# A nanobody against a dinitrogenase iron-molybdenum cofactor biosynthesis domain-containing protein

Target, from Synergistaceae: MTIAVAAEGNTGDSKTSDRFARSPWFLLFSEDGRFLKALKTDPSEHGAAAMAVGLLAENGVQVVLAPQLGPNAVTALRQGDIKAYACSAATAQEAVKLYLSGDLERLA

Starting nanobody (VHH): QVQLVESGGGLVQAGGSLRLSCAASGFTFRNANLYWYRQAPGKEREWVAAIILRIGFIEYADSVKGRFTISRDNAKNTVYLQMNSLKPEDTAVYYCYVSSGLKYWGQGTQVTVSA

Co-folded model of the target and the binder:
Amino acid sequence: MTIAVAAEGNTGDSKTSDRFARSPWFLLFSEDGRFLKALKTDPSEHGAAAMAVGLLAENGVQVVLAPQLGPNAVTALRQGDIKAYACSAATAQEAVKLYLSGDLERLA
Amino acid sequence: QVQLVESGGGLVQAGGSLRLSCAASGFTFRNANLYWYRQAPGKEREWVAAIILRIGFIEYADSVKGRFTISRDNAKNTVYLQMNSLKPEDTAVYYCYVSSGLKYWGQGTQVTVSA
Repeated sequence: MTIAVAAEGNTGDSKTSDRFARSPWFLLFSEDGRFLKALKTDPSEHGAAAMAVGLLAENGVQVVLAPQLGPNAVTALRQGDIKAYACSAATAQEAVKLYLSGDLERLA
Repeated sequence: QVQLVESGGGLVQAGGSLRLSCAASGFTFRNANLYWYRQAPGKEREWVAAIILRIGFIEYADSVKGRFTISRDNAKNTVYLQMNSLKPEDTAVYYCYVSSGLKYWGQGTQVTVSA
């Protein structure tokens, strides 16, 4: 299982992003919380849920952590069987810890 | 080798219709994320429509919603863009784009909508 975090930078120490579809990065973590890799997004394509969700689906993501979702993103994530949880944290690694402890609210 | 070949462009009067095709080869079609973009003279390339083939999710830019319809034929590895109620502002070169692993652009097909 692969967990994605919407983030402002390309390391586990990066701040979580304030947006899902306009997030500059998605950081991938294993089920045990180990950082796997960073996916760079194209910010010029902001607002297109298909771009973000397509990238996550292509990379086998099952869970995404983001502060909030628009309605197109909710629909796309559900069609792709990707669960989403609400999170804003000082670092992406902290967001994953909160998810693994069961402390996050389900968005989709 | 990955190939994306657009076709179906041409000259049409405002209010008319065209159907664009994007024939794909050289990769696993059903796993692709396929996008239509367009570029008018002197403008930046803009996104038009998307299909995430694996999950069937379809999304349109606001400027074409309700007029354009994306569809696919998996047996032919082809994605279509049905463009109805065309306007002069739809005049552009239309490109298909695939982001499945390596990024690939088609050569483009010209669509010209006269008043």

The site lay mainly on two helical stretches of the target, S44 to E58 and N72 to G80, where alanines and glycines sit among polar residues. In the starting nanobody, CDR2 spanned both: I52 rested on target A50, V53 and G54, I55 and F57 lay against target Q79 and its neighbors, and E59 hydrogen-bonded to target N72 and the backbone of A49 and A50. Framework W47 covered target A48, while N33 in CDR1 and the G101 backbone in CDR3 hydrogen-bonded to target E58.

Nothing was tested at the bench; all structures and effects on binding are model predictions. Each design was compared with its parent sequence, the best found up to that point. Residues are numbered sequentially along each chain, not by an antibody scheme.

## 1. I55->F

The CDR2 mutation I55->F ranked better than the starting sequence and was kept. Isoleucine had lain against target Q79 and G80, with a backbone hydrogen bond to Q79. Phenylalanine gave up that bond but covered the same residues. Its flat ring probably suited the shallow surface left by a glycine in a helix.

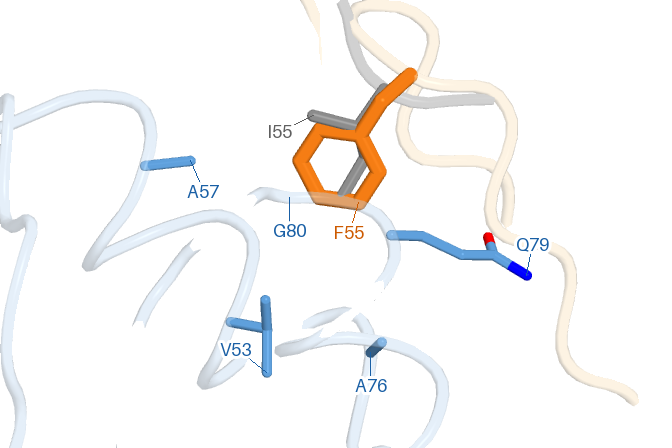
I55->F near target Q79 and G80, with the old side chain gray, the new one orange and target residues blue. The close-ups each come from a single predicted structure, whose polar contacts are dashed; the text follows the consensus of the predictions, so the two can differ.

## 2. F55->Y + E59->F

With F55->Y + E59->F, both in CDR2, the design scored far below the parent sequence and was discarded. The complex could not be modeled reliably. Phenylalanine cannot reproduce the glutamate's hydrogen bonds to target A49, A50 and N72, a plausible cause, although the tyrosine may also have contributed.

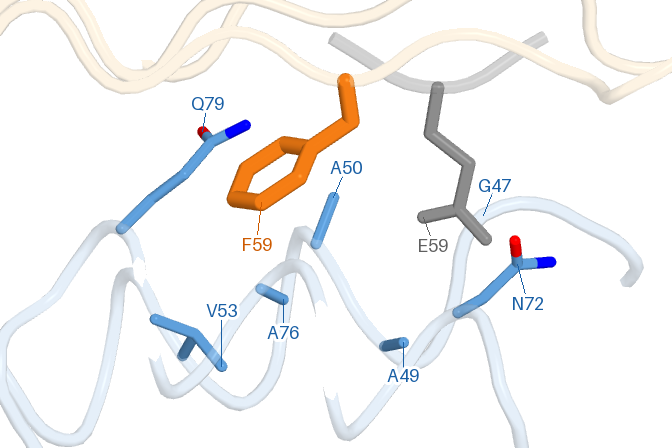
E59->F with target A49, A50 and N72.

## 3. Y97->R

Y97->R in CDR3 left the ranking essentially unchanged and was not kept. Tyrosine had only grazed target E45, whereas arginine formed a salt bridge with it. Binder Y37 also gained a hydrogen bond to E45, but binder G101 lost its bond to target E58. These changes may have canceled, and exposed salt bridges often yield little because water already solvates both charges.

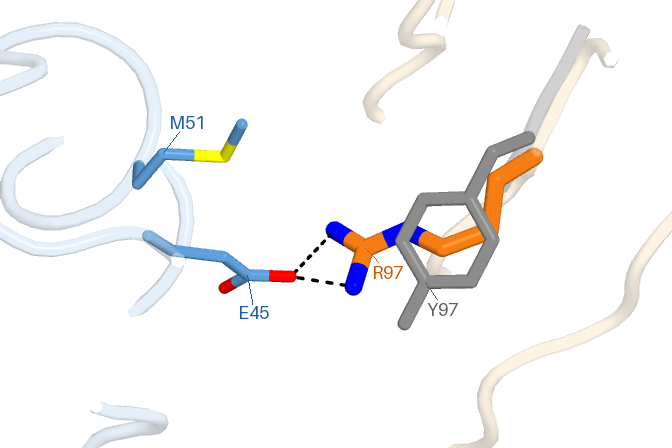
Y97->R beside target E45 and M51.

## 4. G56->K

G56->K in CDR2 was expected to reduce affinity sharply, so glycine stayed. Neither residue did more than brush target Q79, and the added contact between binder F55 and target V53 did not explain the loss. Glycine permits backbone angles that strain other residues, and the loop may have needed that freedom.

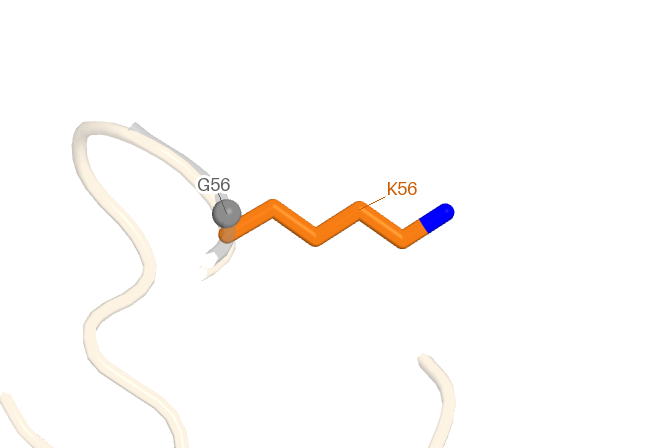
G56->K, with no target residue close enough to be drawn.

## 5. S100->G

The design carrying S100->G in CDR3 scored level with the parent sequence and was set aside. Serine and glycine both made only marginal contact with target E58, suggesting that the hydroxyl contributed little.

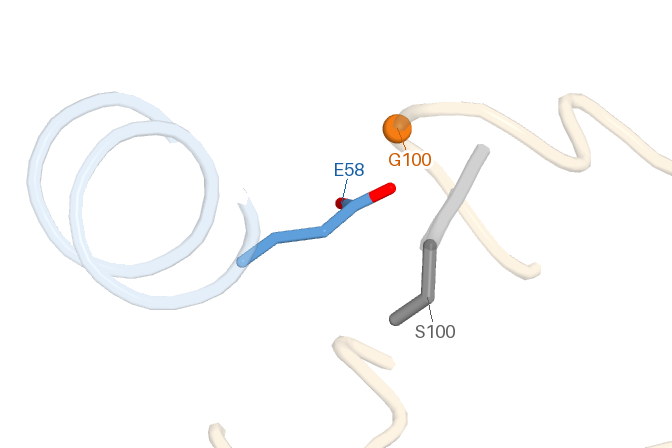
S100->G near target E58.

## 6. S100->Y

At the same position, S100->Y also ranked about the same, and serine remained. The much larger tyrosine still only skimmed target E58. Size seemed to matter little at this edge of the interface.

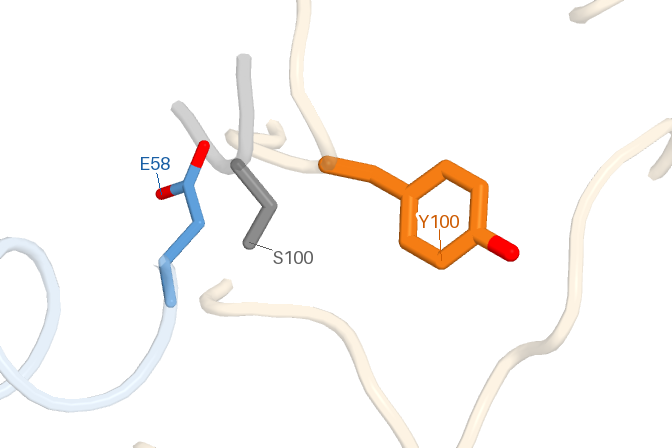
S100->Y near target E58.

## 7. F55->M + S100->K

Combining F55->M + S100->K gave a design that ranked far worse and was dropped. Methionine retained contact with target Q79 and G80 and reached V53, while lysine stayed at the fringe of target E58. Binder E59 gained contact with target A50, but binder F57 lost target N72. Replacing a rigid ring with a flexible chain may have been costly, though that effect could not be separated from the added charge.

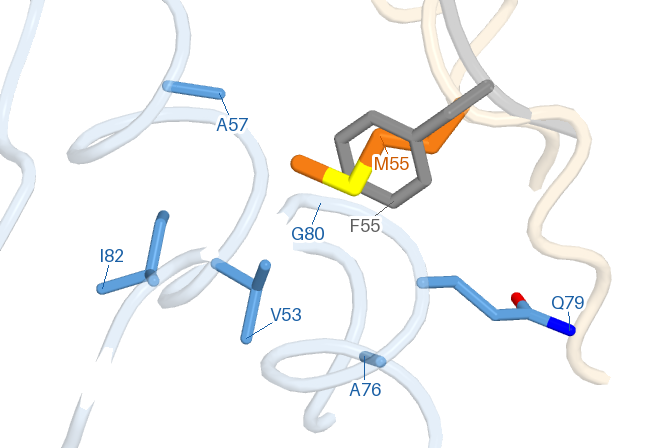
F55->M among target V53, Q79, G80 and I82.

## 8. F55->G + F57->L

F55->G + F57->L scored far below the parent sequence, which was retained. The mutations removed the CDR2 ring over target Q79 and G80 and the ring spanning target A50, N72, T75, A76 and Q79. No dependable binding arrangement emerged, so the loss of aromatic surface was only a likely explanation.

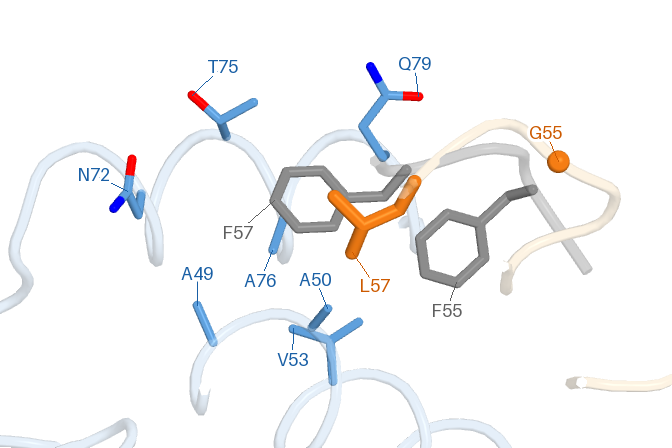
F55->G + F57->L with target A50, N72, T75, A76 and Q79.

## 9. I52->L + F55->I

The CDR2 pair I52->L + F55->I ranked on a par with the parent sequence and was not adopted. Leucine covered target A50, V53 and G54 as isoleucine had, and the restored I55 recovered its backbone hydrogen bond to target Q79. Binder Y37 newly engaged target E45, and binder E59 touched target A50. Since I55 had earlier ranked worse than F55, leucine or these added contacts may have offset the reversion.

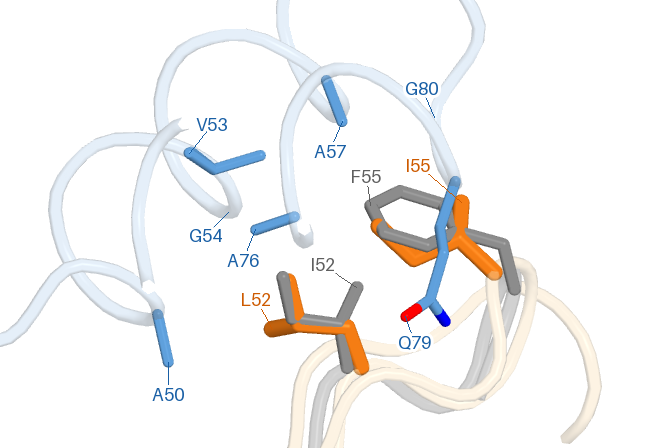
I52->L + F55->I against target A50, V53, G54, Q79 and G80.

## 10. F55->L

On its own, F55->L was expected to reduce affinity and was rejected. Leucine still met target G80 but no longer lay against Q79, and binder W47 lost contact with target M51. Hydrophobicity alone appeared insufficient, as both branched aliphatic side chains had ranked worse than the ring.

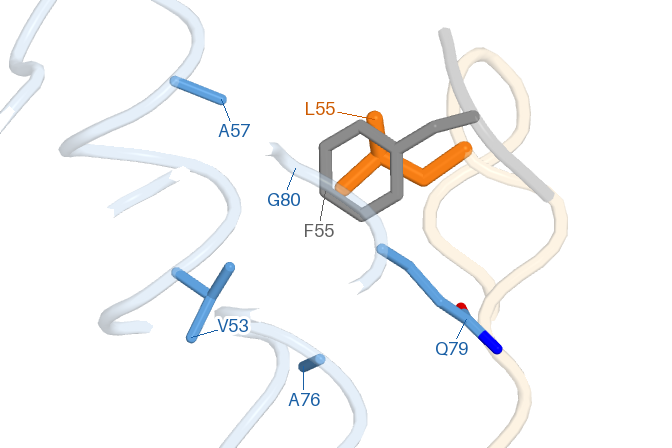
F55->L near target Q79 and G80.

## 11. R54->Q

R54->Q in CDR2 made no appreciable difference to the ranking, and arginine stayed. It had lightly touched target A57 and E58; glutamine grazed only A57, while binder S100 gained a hydrogen bond to target E58. The positive charge seemed dispensable despite the nearby acid.

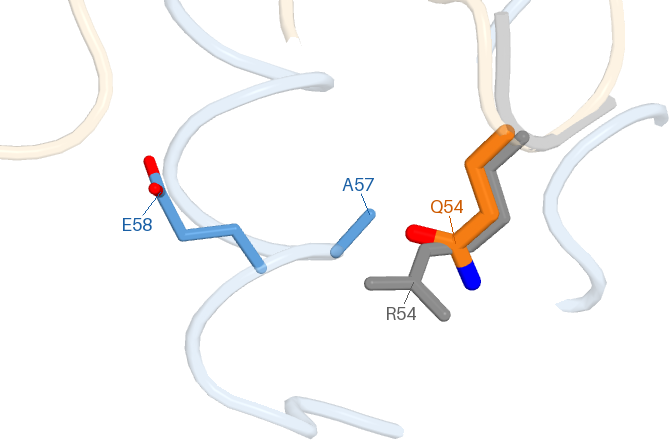
R54->Q beside target A57 and E58.

## 12. Y35->I

In CDR1, Y35->I scored about the same as the parent sequence and was not carried forward. Either side chain rested against target M51, and binder S100 picked up packing and a hydrogen bond with target E58. The flexible methionine apparently accepted an aliphatic partner as readily as an aromatic one.

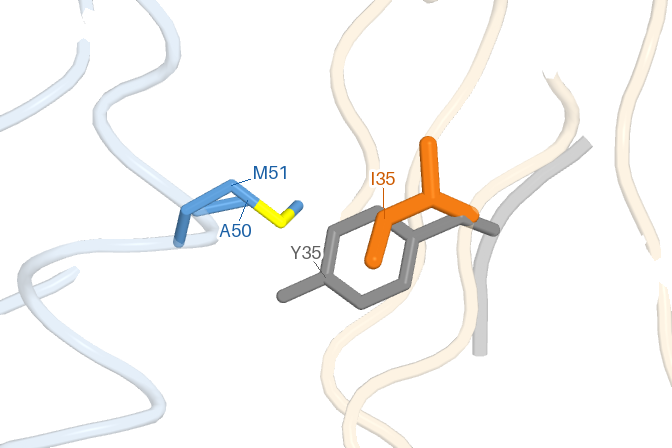
Y35->I with target A50 and M51.

## 13. E59->W

The single mutation E59->W ranked far worse and was discarded. Glutamate had fitted against target A48, A49 and N72, hydrogen-bonding to N72 and the backbone of A49 and A50. With tryptophan, the nanobody could not be placed with confidence. Target A49 and A50 begin a helix, where exposed backbone NH groups favor a carboxylate. Losing this capping interaction and adding bulk could account for both designs with an aromatic residue at binder position 59.

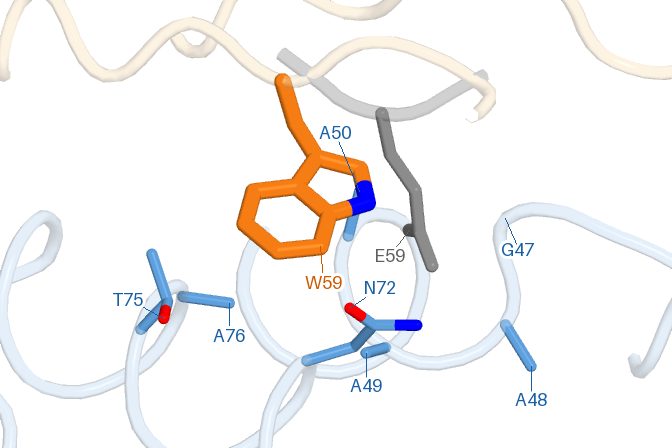
E59->W near target A48, A49, A50 and N72.

## 14. S99->T

S99->T in CDR3 was expected to enhance affinity and entered the parent sequence. Serine had scarcely reached target E58, whereas threonine hydrogen-bonded to it. Both carry a hydroxyl, so the extra methyl group may have helped by holding that donor toward the carboxylate.

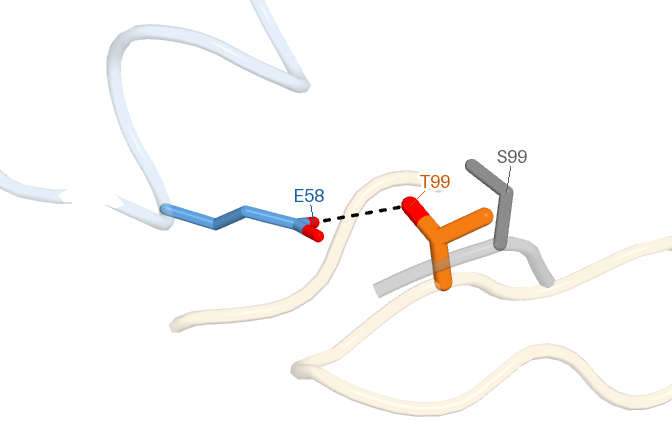
S99->T beside target E58.

## 15. F55->G

With F55->G alone, the design scored below the new parent sequence and was dropped. Glycine made no lasting contact with the target. Binder L53 took over the surface of target Q79 and G80, but binder N33 and I52 lost their packing against target G54, and binder F57 lost its packing against Q79. The ring therefore seemed to help seat its neighbors as well.

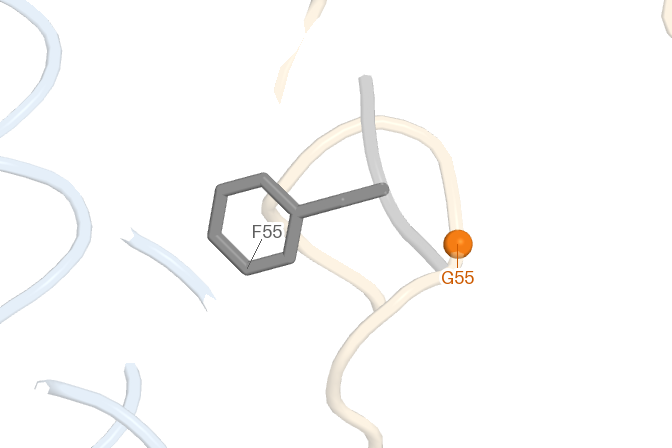
F55->G, with the old binder laid onto the new pose and no target residue close enough to be drawn.

## 16. T99->H + G101->E

The CDR3 pair T99->H + G101->E ranked worse, and neither mutation was kept. Histidine preserved the hydrogen bond to target E58, and the new glutamate bonded to E58 through its backbone, where glycine had made only slight contact. Binder N33, however, lost its own bond to E58. That loss, or repulsion between the acids, may have been responsible, but neither mutation was tested alone.

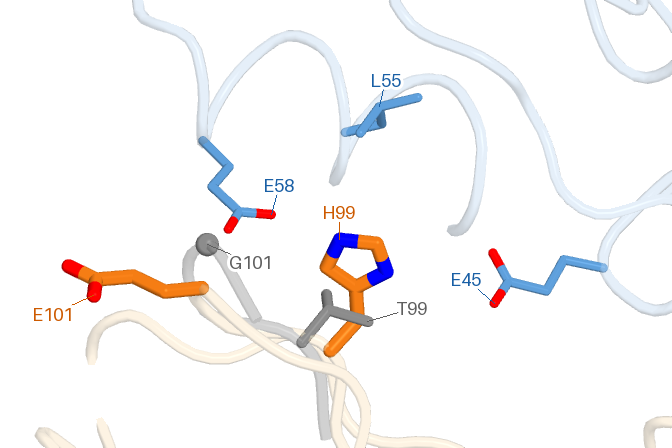
T99->H + G101->E with target E45, L55 and E58.

## 17. F57->Y + S100->V

F57->Y + S100->V scored above the parent sequence, and both mutations were carried forward. Tyrosine kept the ring contacts with target A50, T75, A76 and Q79. It hydrogen-bonded to the backbone of target N72, while the earlier packing against N72 and backbone bond to Q79 disappeared. Valine, like serine, hardly touched target E58, and binder E59 gained contact with target A50. The earlier tolerance of glycine and tyrosine at position 100 made Y57 the likelier contributor, although no design isolated it.

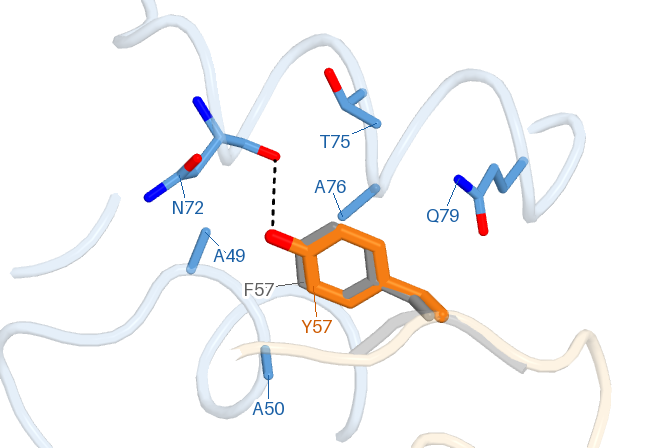
F57->Y among target A50, N72, T75, A76 and Q79.

## 18. T99->N

T99->N was expected to reduce affinity, so threonine remained. Asparagine hydrogen-bonded to target E45 instead of E58, and binder Y37 lost contact with target M51. Switching acids may have drawn CDR3 into a less favorable position.

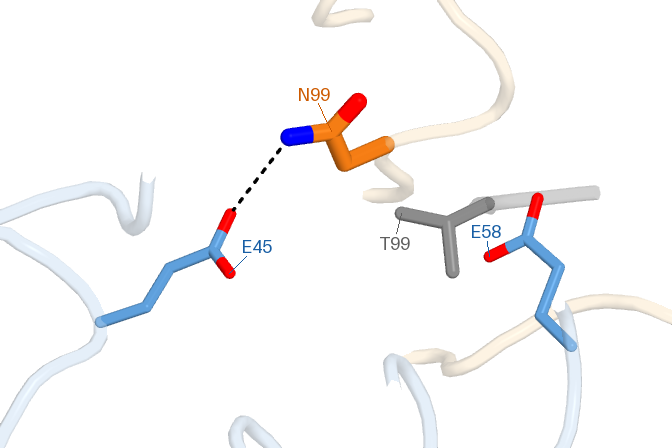
T99->N with target E45 and E58.

## The final design and what the target favors

The best sequence was that of design 17: QVQLVESGGGLVQAGGSLRLSCAASGFTFRNANLYWYRQAPGKEREWVAAIILRFGYIEYADSVKGRFTISRDNAKNTVYLQMNSLKPEDTAVYYCYVTVGLKYWGQGTQVTVSA

It carried I55->F + F57->Y + S99->T + S100->V, ranked far better than the starting nanobody, and had a confidently predicted interface.

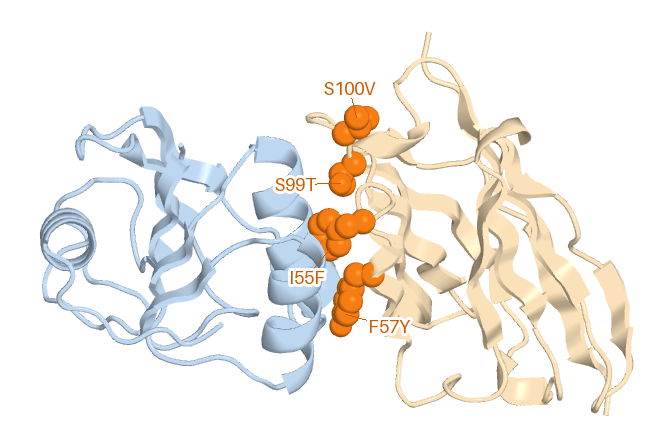
The whole final complex, with the target pale blue, the binder pale orange and side chains that differ from the start as orange spheres.

The predictions favored an interface built around CDR2: phenylalanine at 55 over target Q79 and G80, an aromatic ring at 57 between the helices, and glutamate at 59 against the target backbone at A49 and A50. In the best design, the ring at 57 was a tyrosine that also hydrogen-bonded to the backbone of target N72. In CDR3, threonine was preferred at 99, joining binder N33 in hydrogen bonding to target E58. Nonpolar surfaces at binder positions 35, 37, 47 and 52 covered the target from A48 to G54. Positions 35, 54, 97 and 100 each tolerated single substitutions without a clear gain.

The predictions argued against bulky aromatics at 59, lysine in place of G56, aliphatic residues or glycine at 55, and asparagine at 99. New contacts alone did not ensure a better ranking. The favored pattern was flat rings over the target's small helical residues, with well-placed polar groups meeting its exposed backbone and E58.